The target is a helix-turn-helix transcriptional regulator from Ruminococcus.

Target sequence: MKQTGLESISKAAGVSSQHLCRLFRQTLNCRPMEYITKRNIQAAKMLLAETQKTIDQIAGETGFCDSSYFCKIFQRFESITPSQFRSIEQAL

Starting minibinder: SPNMSPAERRRAIAEIRSNIASLKEMHAELEERDRREGGTNPDQAELIRILARMIRAAERMLRELQQ

Predicted starting complex, target first:
């Protein structure tokens, strides 16, 4: 299951996906979903460091419907698992 | 939706709140960049306006989920 919140929001705002993608690339040099994913991973890092919420809870709260997918994407951005990140951050 | 379970509704609310926060952060960053640059980039100005529309739409969606 894939997060579709941005697509639903753009549709509700009357903005075509093509137009939004063009503006993101021209202005931010990225795709809209890439930017949202980066932001969601940053939010997840704060929750991992500051709370004892489970990985499943953090995935859901940061816009991932699947904790396995969350862990995969988190590792792609941070090079370590969410659990490893938490262990490091909370030991400091 | 009247068919949404309480758990599904809570997850939907959390998802849209996260997306609103991301859109607001993005909007603020672009507004700051546009101000620093003197407001001369038309694609950037259009994206700022579109983000504002999307934030308003997402806030409406959130209010509907909370009814």
């Amino acid at each position: 299951m894939k997060q579709t919140g941005l697509e639903s929001i753009s549709k509700a705002a009357g903005v075509s996906s093509q137009h939004l993608c063009r503006l993101f690339r021209q202005t931010l040099n990225c795709r809209p979903m890439e930017y949202i994913t980066k932001r969601n991973i940053q939010a997840a890092k704060m929750l991992l460091a500051e709370t004892q919420k489970t990985i499943d809870q953090i995935a859901g709260e940061t816009g991932f419907c699947d904790s396995s997918y969350f862990c995969k994407i988190f590792q792609r951005f941070e090079s370590i698992t969410p659990s490893q990140f938490r262990s490091i951050e909370q030991a400091l | 939706s009247p068919n949404m379970s309480p758990a599904e509704r809570r997850r939907a609310i959390a998802e849209i709140r996260s997306n609103i926060a991301s859109l607001k952060e993005m909007h603020a960053e672009l507004e700051e960049r546009d101000r620093r640059e003197g407001g001369t980039n038309p694609d950037q100005a259009e994206l700022i306006r579109i983000l504002a529309r999307m934030i308003r739409a997402a806030e409406r969606m959130l209010r509907e989920l909370q009814q």

All complexes here are computed models, and the binding outcomes drawn from them are predictions, not measurements.

Step 1 changes binder Glu15 to Gln and Asn19 to Leu. Glu15 rests against target Gly63, while Asn19 only grazes target Gly5, Leu6, Ile9, Ile36 and Asn40. If these changes go ahead, the starting design is predicted to be outperformed, so the variant becomes the current lead. Leu19 settles against target Gly5, Ile9 and Ile36, and Gln15 makes little contact. Leucine probably suits this nonpolar patch better than an amide does, though neither change is tested alone.

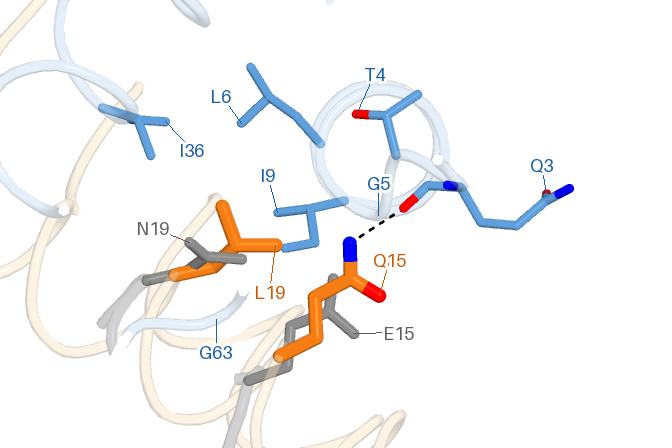
Asn19 to Leu and Glu15 to Gln, with old side chains gray, new ones orange, and target residues including Gly5, Ile9, Ile36 and Gly63 blue. Throughout, dashed lines are the polar contacts of just the one model drawn; only those that persist from model to model count as bonds in the text.

Step 2 changes binder Ser18 to Asp, Arg53 to Leu and Met54 to Tyr. On the target, Ser18 hydrogen-bonds to Asn40, Arg53 bonds to the Ala13 backbone, and Met54 lies against Ile9, Ser10, Ala13 and Leu20. What happens to predicted binding is that it drops sharply. Both hydrogen bonds vanish, which may outweigh the new reach of Tyr54 to target Leu6 and Val15.

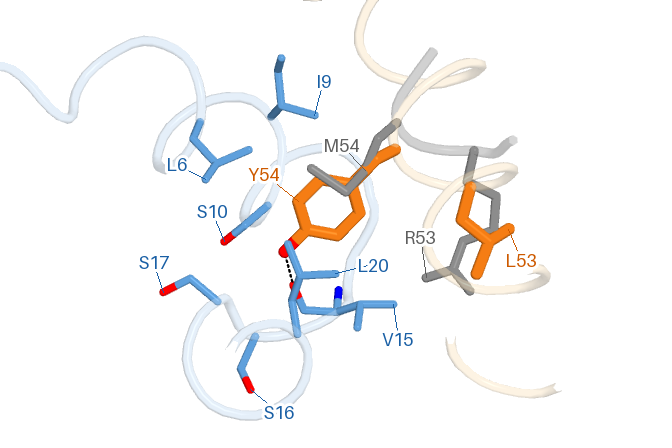
Met54 to Tyr and Arg53 to Leu, near target Ile9, Val15 and Leu20.

Step 3 changes binder Ala14 to Arg, Leu23 to Asn and Gln44 to Met. Ala14 brushes target Gly60, binder Leu23 has no lasting partner, and Gln44 meets target Thr27. For this variant, the computed affinity declines. Met44 still meets Thr27 and the other new residues add almost nothing, so the contacts offer no clear cause.

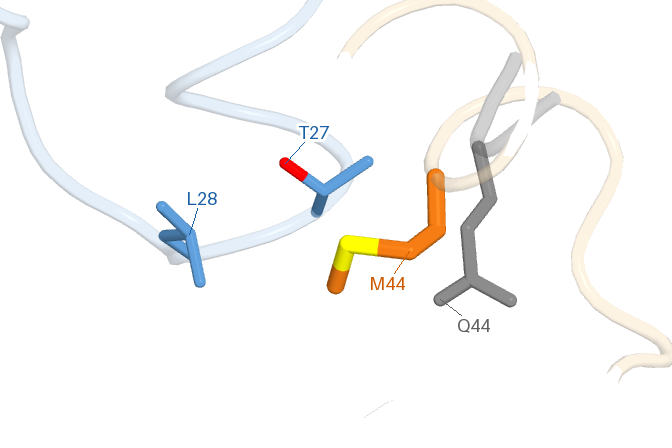
Gln44 to Met, beside target Thr27 and Leu28.

Step 4 changes binder Ser18 to Asp, Leu47 to Ile and Arg53 to Ala. Leu47 sits against target Leu23, Phe24 and Thr27, while Ser18 and Arg53 bond to target Asn40 and Ala13. Carrying these changes, the binder forms a weaker modelled interaction than the current lead does. Ile47 keeps the same neighbours, so suspicion falls on the hydrogen bonds, which are lost again.

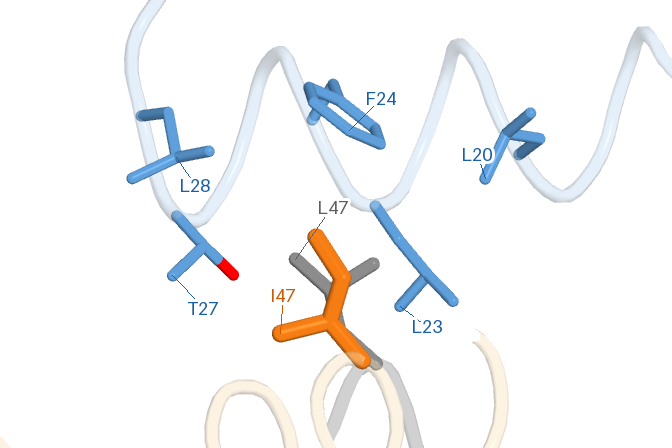
Leu47 to Ile, with target Leu23, Phe24 and Thr27.

Step 5 changes binder Ala14 to Leu and Leu47 to Tyr. Ala14 skims target Gly60, and Leu47 covers target Leu23, Phe24 and Thr27. After these changes, the binder is expected to hold on far more loosely than the current lead. Leu14 reaches target Glu61, but Tyr47 trades target Phe24 and Thr27 for Gln26. The ring may be too large for the leucine's site.

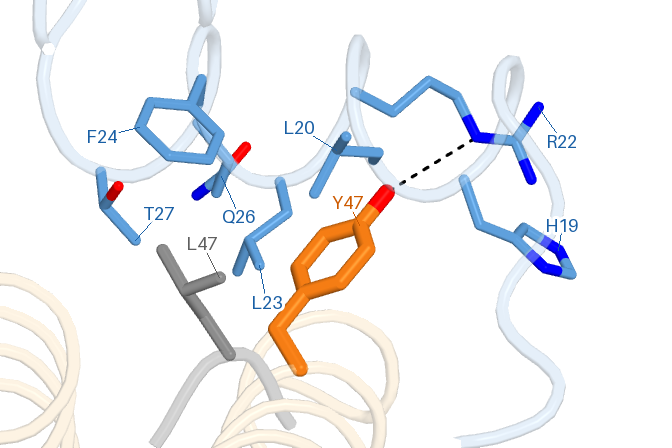
Leu47 to Tyr, among target Leu23, Phe24, Gln26 and Thr27.

Step 6 changes binder Leu23 to Met and Glu29 to Lys. The leucine has no stable target contact, while Glu29 hydrogen-bonds to target Tyr35 and forms a salt bridge with target Arg39. With these changes, the binder is predicted to hold the target about as firmly, and the current lead stays. Met23 meets target Ile9, and Lys29 loses both polar links. Either those links matter little or the new packing offsets them.

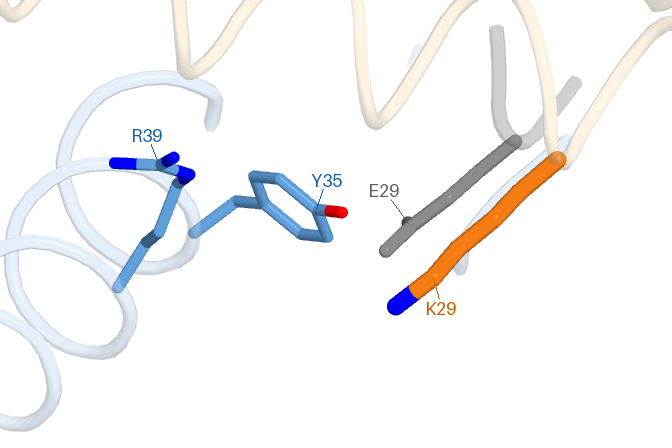
Glu29 to Lys, near target Tyr35 and Arg39.

Step 7 changes binder Leu51 to Lys and Arg53 to Glu. Leu51 brushes target Phe24, and Arg53 bonds to the target Ala13 backbone. If these changes go ahead, the current lead will remain the better predicted binder. Lys51 loses touch with the target, and Glu53 cannot donate a hydrogen bond to a backbone carbonyl. Either loss could contribute.

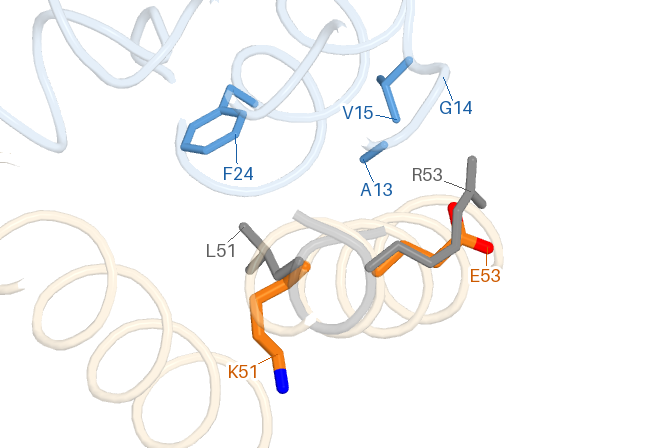
Arg53 to Glu and Leu51 to Lys, with target Ala13 and Phe24.

Step 8 changes binder Gln15 to Val, Glu29 to Trp and Ile50 to Thr. On the target, Gln15 grazes Gly5 and Gly63, Glu29 engages Tyr35 and Arg39, and Ile50 leans on Val15. Computed binding stays roughly put, and the changes are dropped. Trp29 finds target Leu28 and Thr50 adds target Leu23, perhaps balancing the lost polar links.

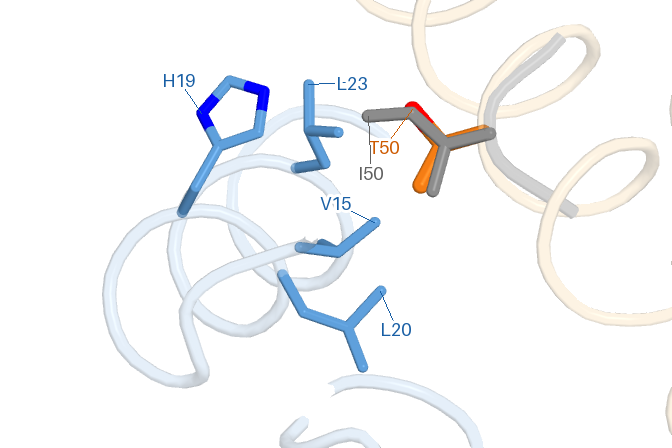
Ile50 to Thr, beside target Val15 and Leu23.

Step 9 changes binder Met26 to Ile and Glu59 to Gln. Met26 lies against target Phe24, Leu28 and Tyr35, while Glu59 has no steady partner. For this variant, the predicted affinity improves, making it the current lead. Ile26 exchanges target Leu28 for Arg39, binder Leu30 gains target Thr27 and Leu28, and binder Leu51 closes on target Phe24. Gln59 remains unengaged, so closer packing around the shorter isoleucine is a plausible but unisolated cause.

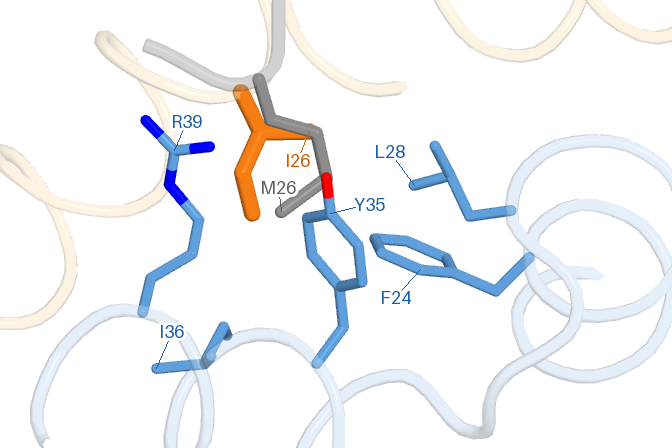
Met26 to Ile, among target Phe24, Leu28, Tyr35 and Arg39.

Step 10 changes binder Ser18 to Val, Ser22 to Thr and Met54 to Leu. On the target, Ser18 now only skims Gly63, Ser22 meets Ile36, and Met54 spans Leu6, Ile9, Ser10, Ala13 and Leu20. Carrying these changes, the binder forms a stronger modelled interaction and becomes the current lead. Val18 rests on target Thr62 and Gly63, Thr22 adds target Arg39 and a hydrogen bond to Asn40, and Leu54 keeps target Ile9, Ser10 and Leu20. Binder Gln15 also gains target Cys65. Compact branched side chains seem to fit these sites, with the credit undivided.

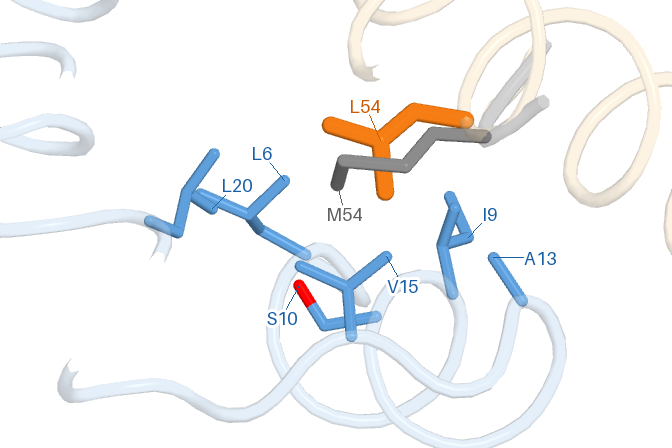
Met54 to Leu, with target Ile9, Ser10 and Leu20.

Step 11 changes binder Leu23 to Tyr and Gln44 to Leu. The old residues respectively graze target Ile36 and rest on target Thr27. After these changes, the binder is predicted to hold on much more loosely than the current lead. Tyr23 reaches target Leu6, Ile9 and Ile36, while Leu44 hardly meets Thr27. Binder Thr22 loses target Ile36, suggesting that the ring crowds this patch.

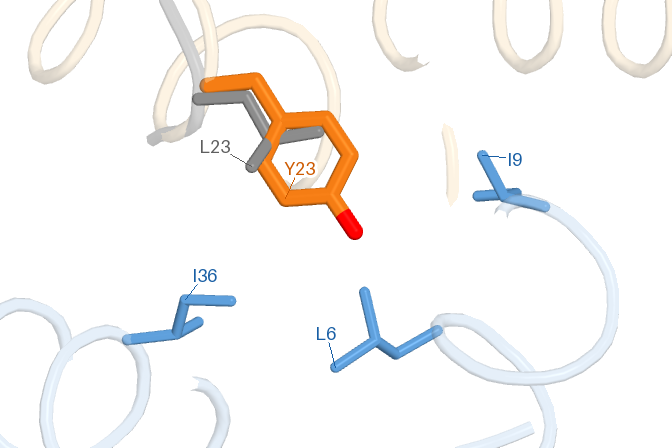
Binder Leu23 to Tyr, near target Leu6, Ile9 and Ile36.

Step 12 changes binder Val18 to Tyr, Glu31 to Ala and Leu54 to Met. Val18 covers target Thr62 and Gly63, Glu31 is unengaged, and Leu54 meets target Ile9, Ser10 and Leu20. With these changes, the modelled binder holds the target far less firmly. Tyr18 and Met54 touch more of the target, but binder Gln15 loses Cys65 and Thr22 loses its bond to Asn40. Added bulk may disturb the fit.

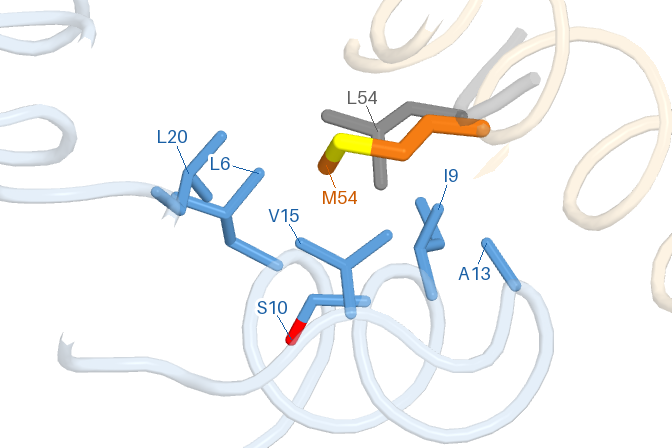
Leu54 to Met, among target Leu6, Ile9, Ala13 and Leu20.

Step 13 changes binder Thr22 to His and Asp43 to Leu. Thr22 engages target Ile36, Arg39 and Asn40, while Asp43 forms a salt bridge with target Arg22 and touches target Leu23 and Gln26. If these changes go ahead, the current lead will be the better predicted binder by far. His22 loses Ile36, and Leu43 retains only Gln26. Lost packing and lost charge pairing are both possible causes.

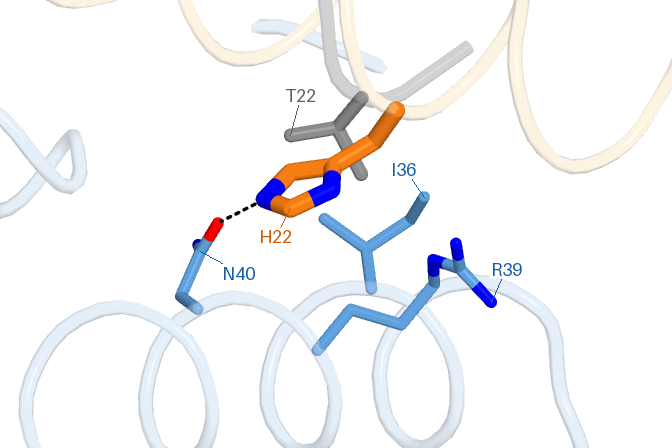
Thr22 to His, beside target Ile36, Arg39 and Asn40.

Step 14 returns binder Val18 to Ser and Leu54 to Met. Val18 sits on the target's Thr62 and Gly63, and Leu54 on its Ile9, Ser10 and Leu20. What happens to computed binding is that it falls steeply. Met54 spreads to target Leu6 and Ala13, Ser18 makes only glancing contacts, and the target Cys65 contact disappears. Thr22 alone therefore seems unable to account for the gain in step 10.

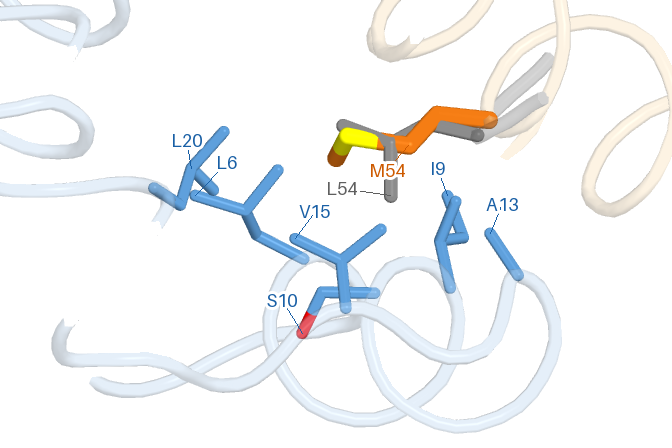
Leu54 to Met, with target Ile9, Ser10 and Leu20.

Step 15 changes binder Gln15 to Glu, Val18 to Ser and Glu29 to Tyr. On the target, Gln15 meets Cys65, Val18 covers Thr62 and Gly63, and Glu29 pairs with Arg39. For this variant, the predicted affinity declines greatly. Ser18 bonds to the target Gly63 backbone, but Glu15 disengages and Tyr29 only brushes target Leu28 and Tyr35. A hydrogen bond may be a poor substitute for valine's packing, though the other changes cloud the comparison.

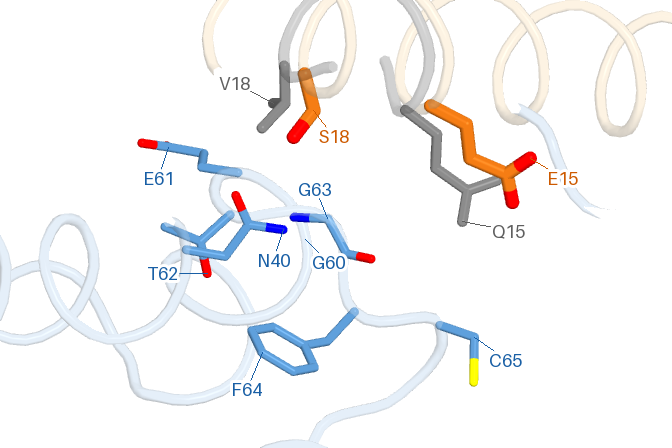
Val18 to Ser and Gln15 to Glu, near target Thr62, Gly63 and Cys65.

Step 16 changes binder Gln15 to Lys and Glu29 to Gln, residues that engage target Cys65 and Arg39 respectively. Carrying these changes, the binder forms a weaker predicted interaction than the current lead does. Lys15 merely grazes target Thr4, while Gln29 hydrogen-bonds to target Tyr35 and Arg39. Given the earlier tolerance at position 29, losing Cys65 seems the likelier cause.

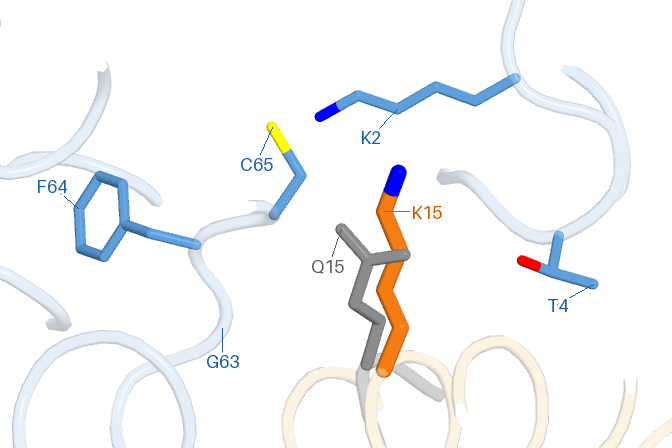
Gln15 to Lys, with target Thr4 and Cys65.

Step 17 changes binder Leu23 to Ala, Glu46 to Arg and Arg53 to Glu. The leucine skims target Ile36, Glu46 rests on target Leu23, and Arg53 bonds to the target Ala13 backbone. After these changes, the binder is expected to hold on far more loosely than the current lead. Arg46 keeps its neighbour, Ala23 makes no lasting contact, and Glu53 forfeits the backbone bond, a recurring loss that probably contributes.

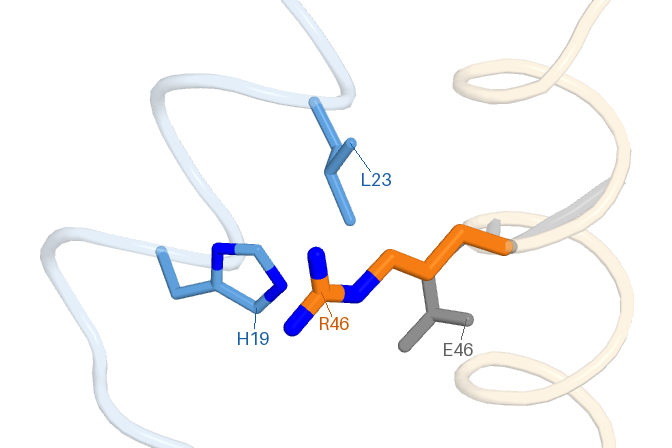
Glu46 to Arg, beside target His19 and Leu23.

The best design is the lead from step 10, predicted to bind far better than the start. It carries Gln15, Val18, Leu19, Thr22, Ile26, Leu54 and Gln59.

Final sequence: SPNMSPAERRRAIAQIRVLIATLKEIHAELEERDRREGGTNPDQAELIRILARLIRAAQRMLRELQQ

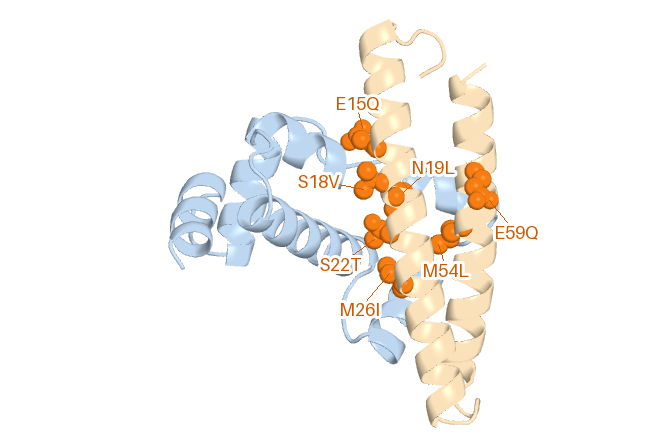
The final complex, with the target pale blue, the binder pale orange and side chains that differ from the start as orange spheres.

On the binder's first helix, the predictions favor compact, branched side chains: Val18 against target Thr62 and Gly63, Leu19 against target Leu6, Ile9 and Ile36, and Ile26 against target Tyr35 and Arg39. Thr22 combines packing with a hydrogen bond to target Asn40, and uncharged Gln15 meets target Cys65. On the second helix, they favor leucines at 47 and 51 around target Phe24 and at 54 against target Ile9 and Leu20, with Asp43 pairing with target Arg22 and Arg53 donating to the target Ala13 backbone.

The predictions disfavor aromatic rings at binder positions 18, 22, 23, 47 and 54, charge at 15 or 51, and removal of Arg53, while position 29 appears more forgiving. Every step combines changes, so these preferences are inferences, but together they point to a snug fit over side chains that simply touch more of the target.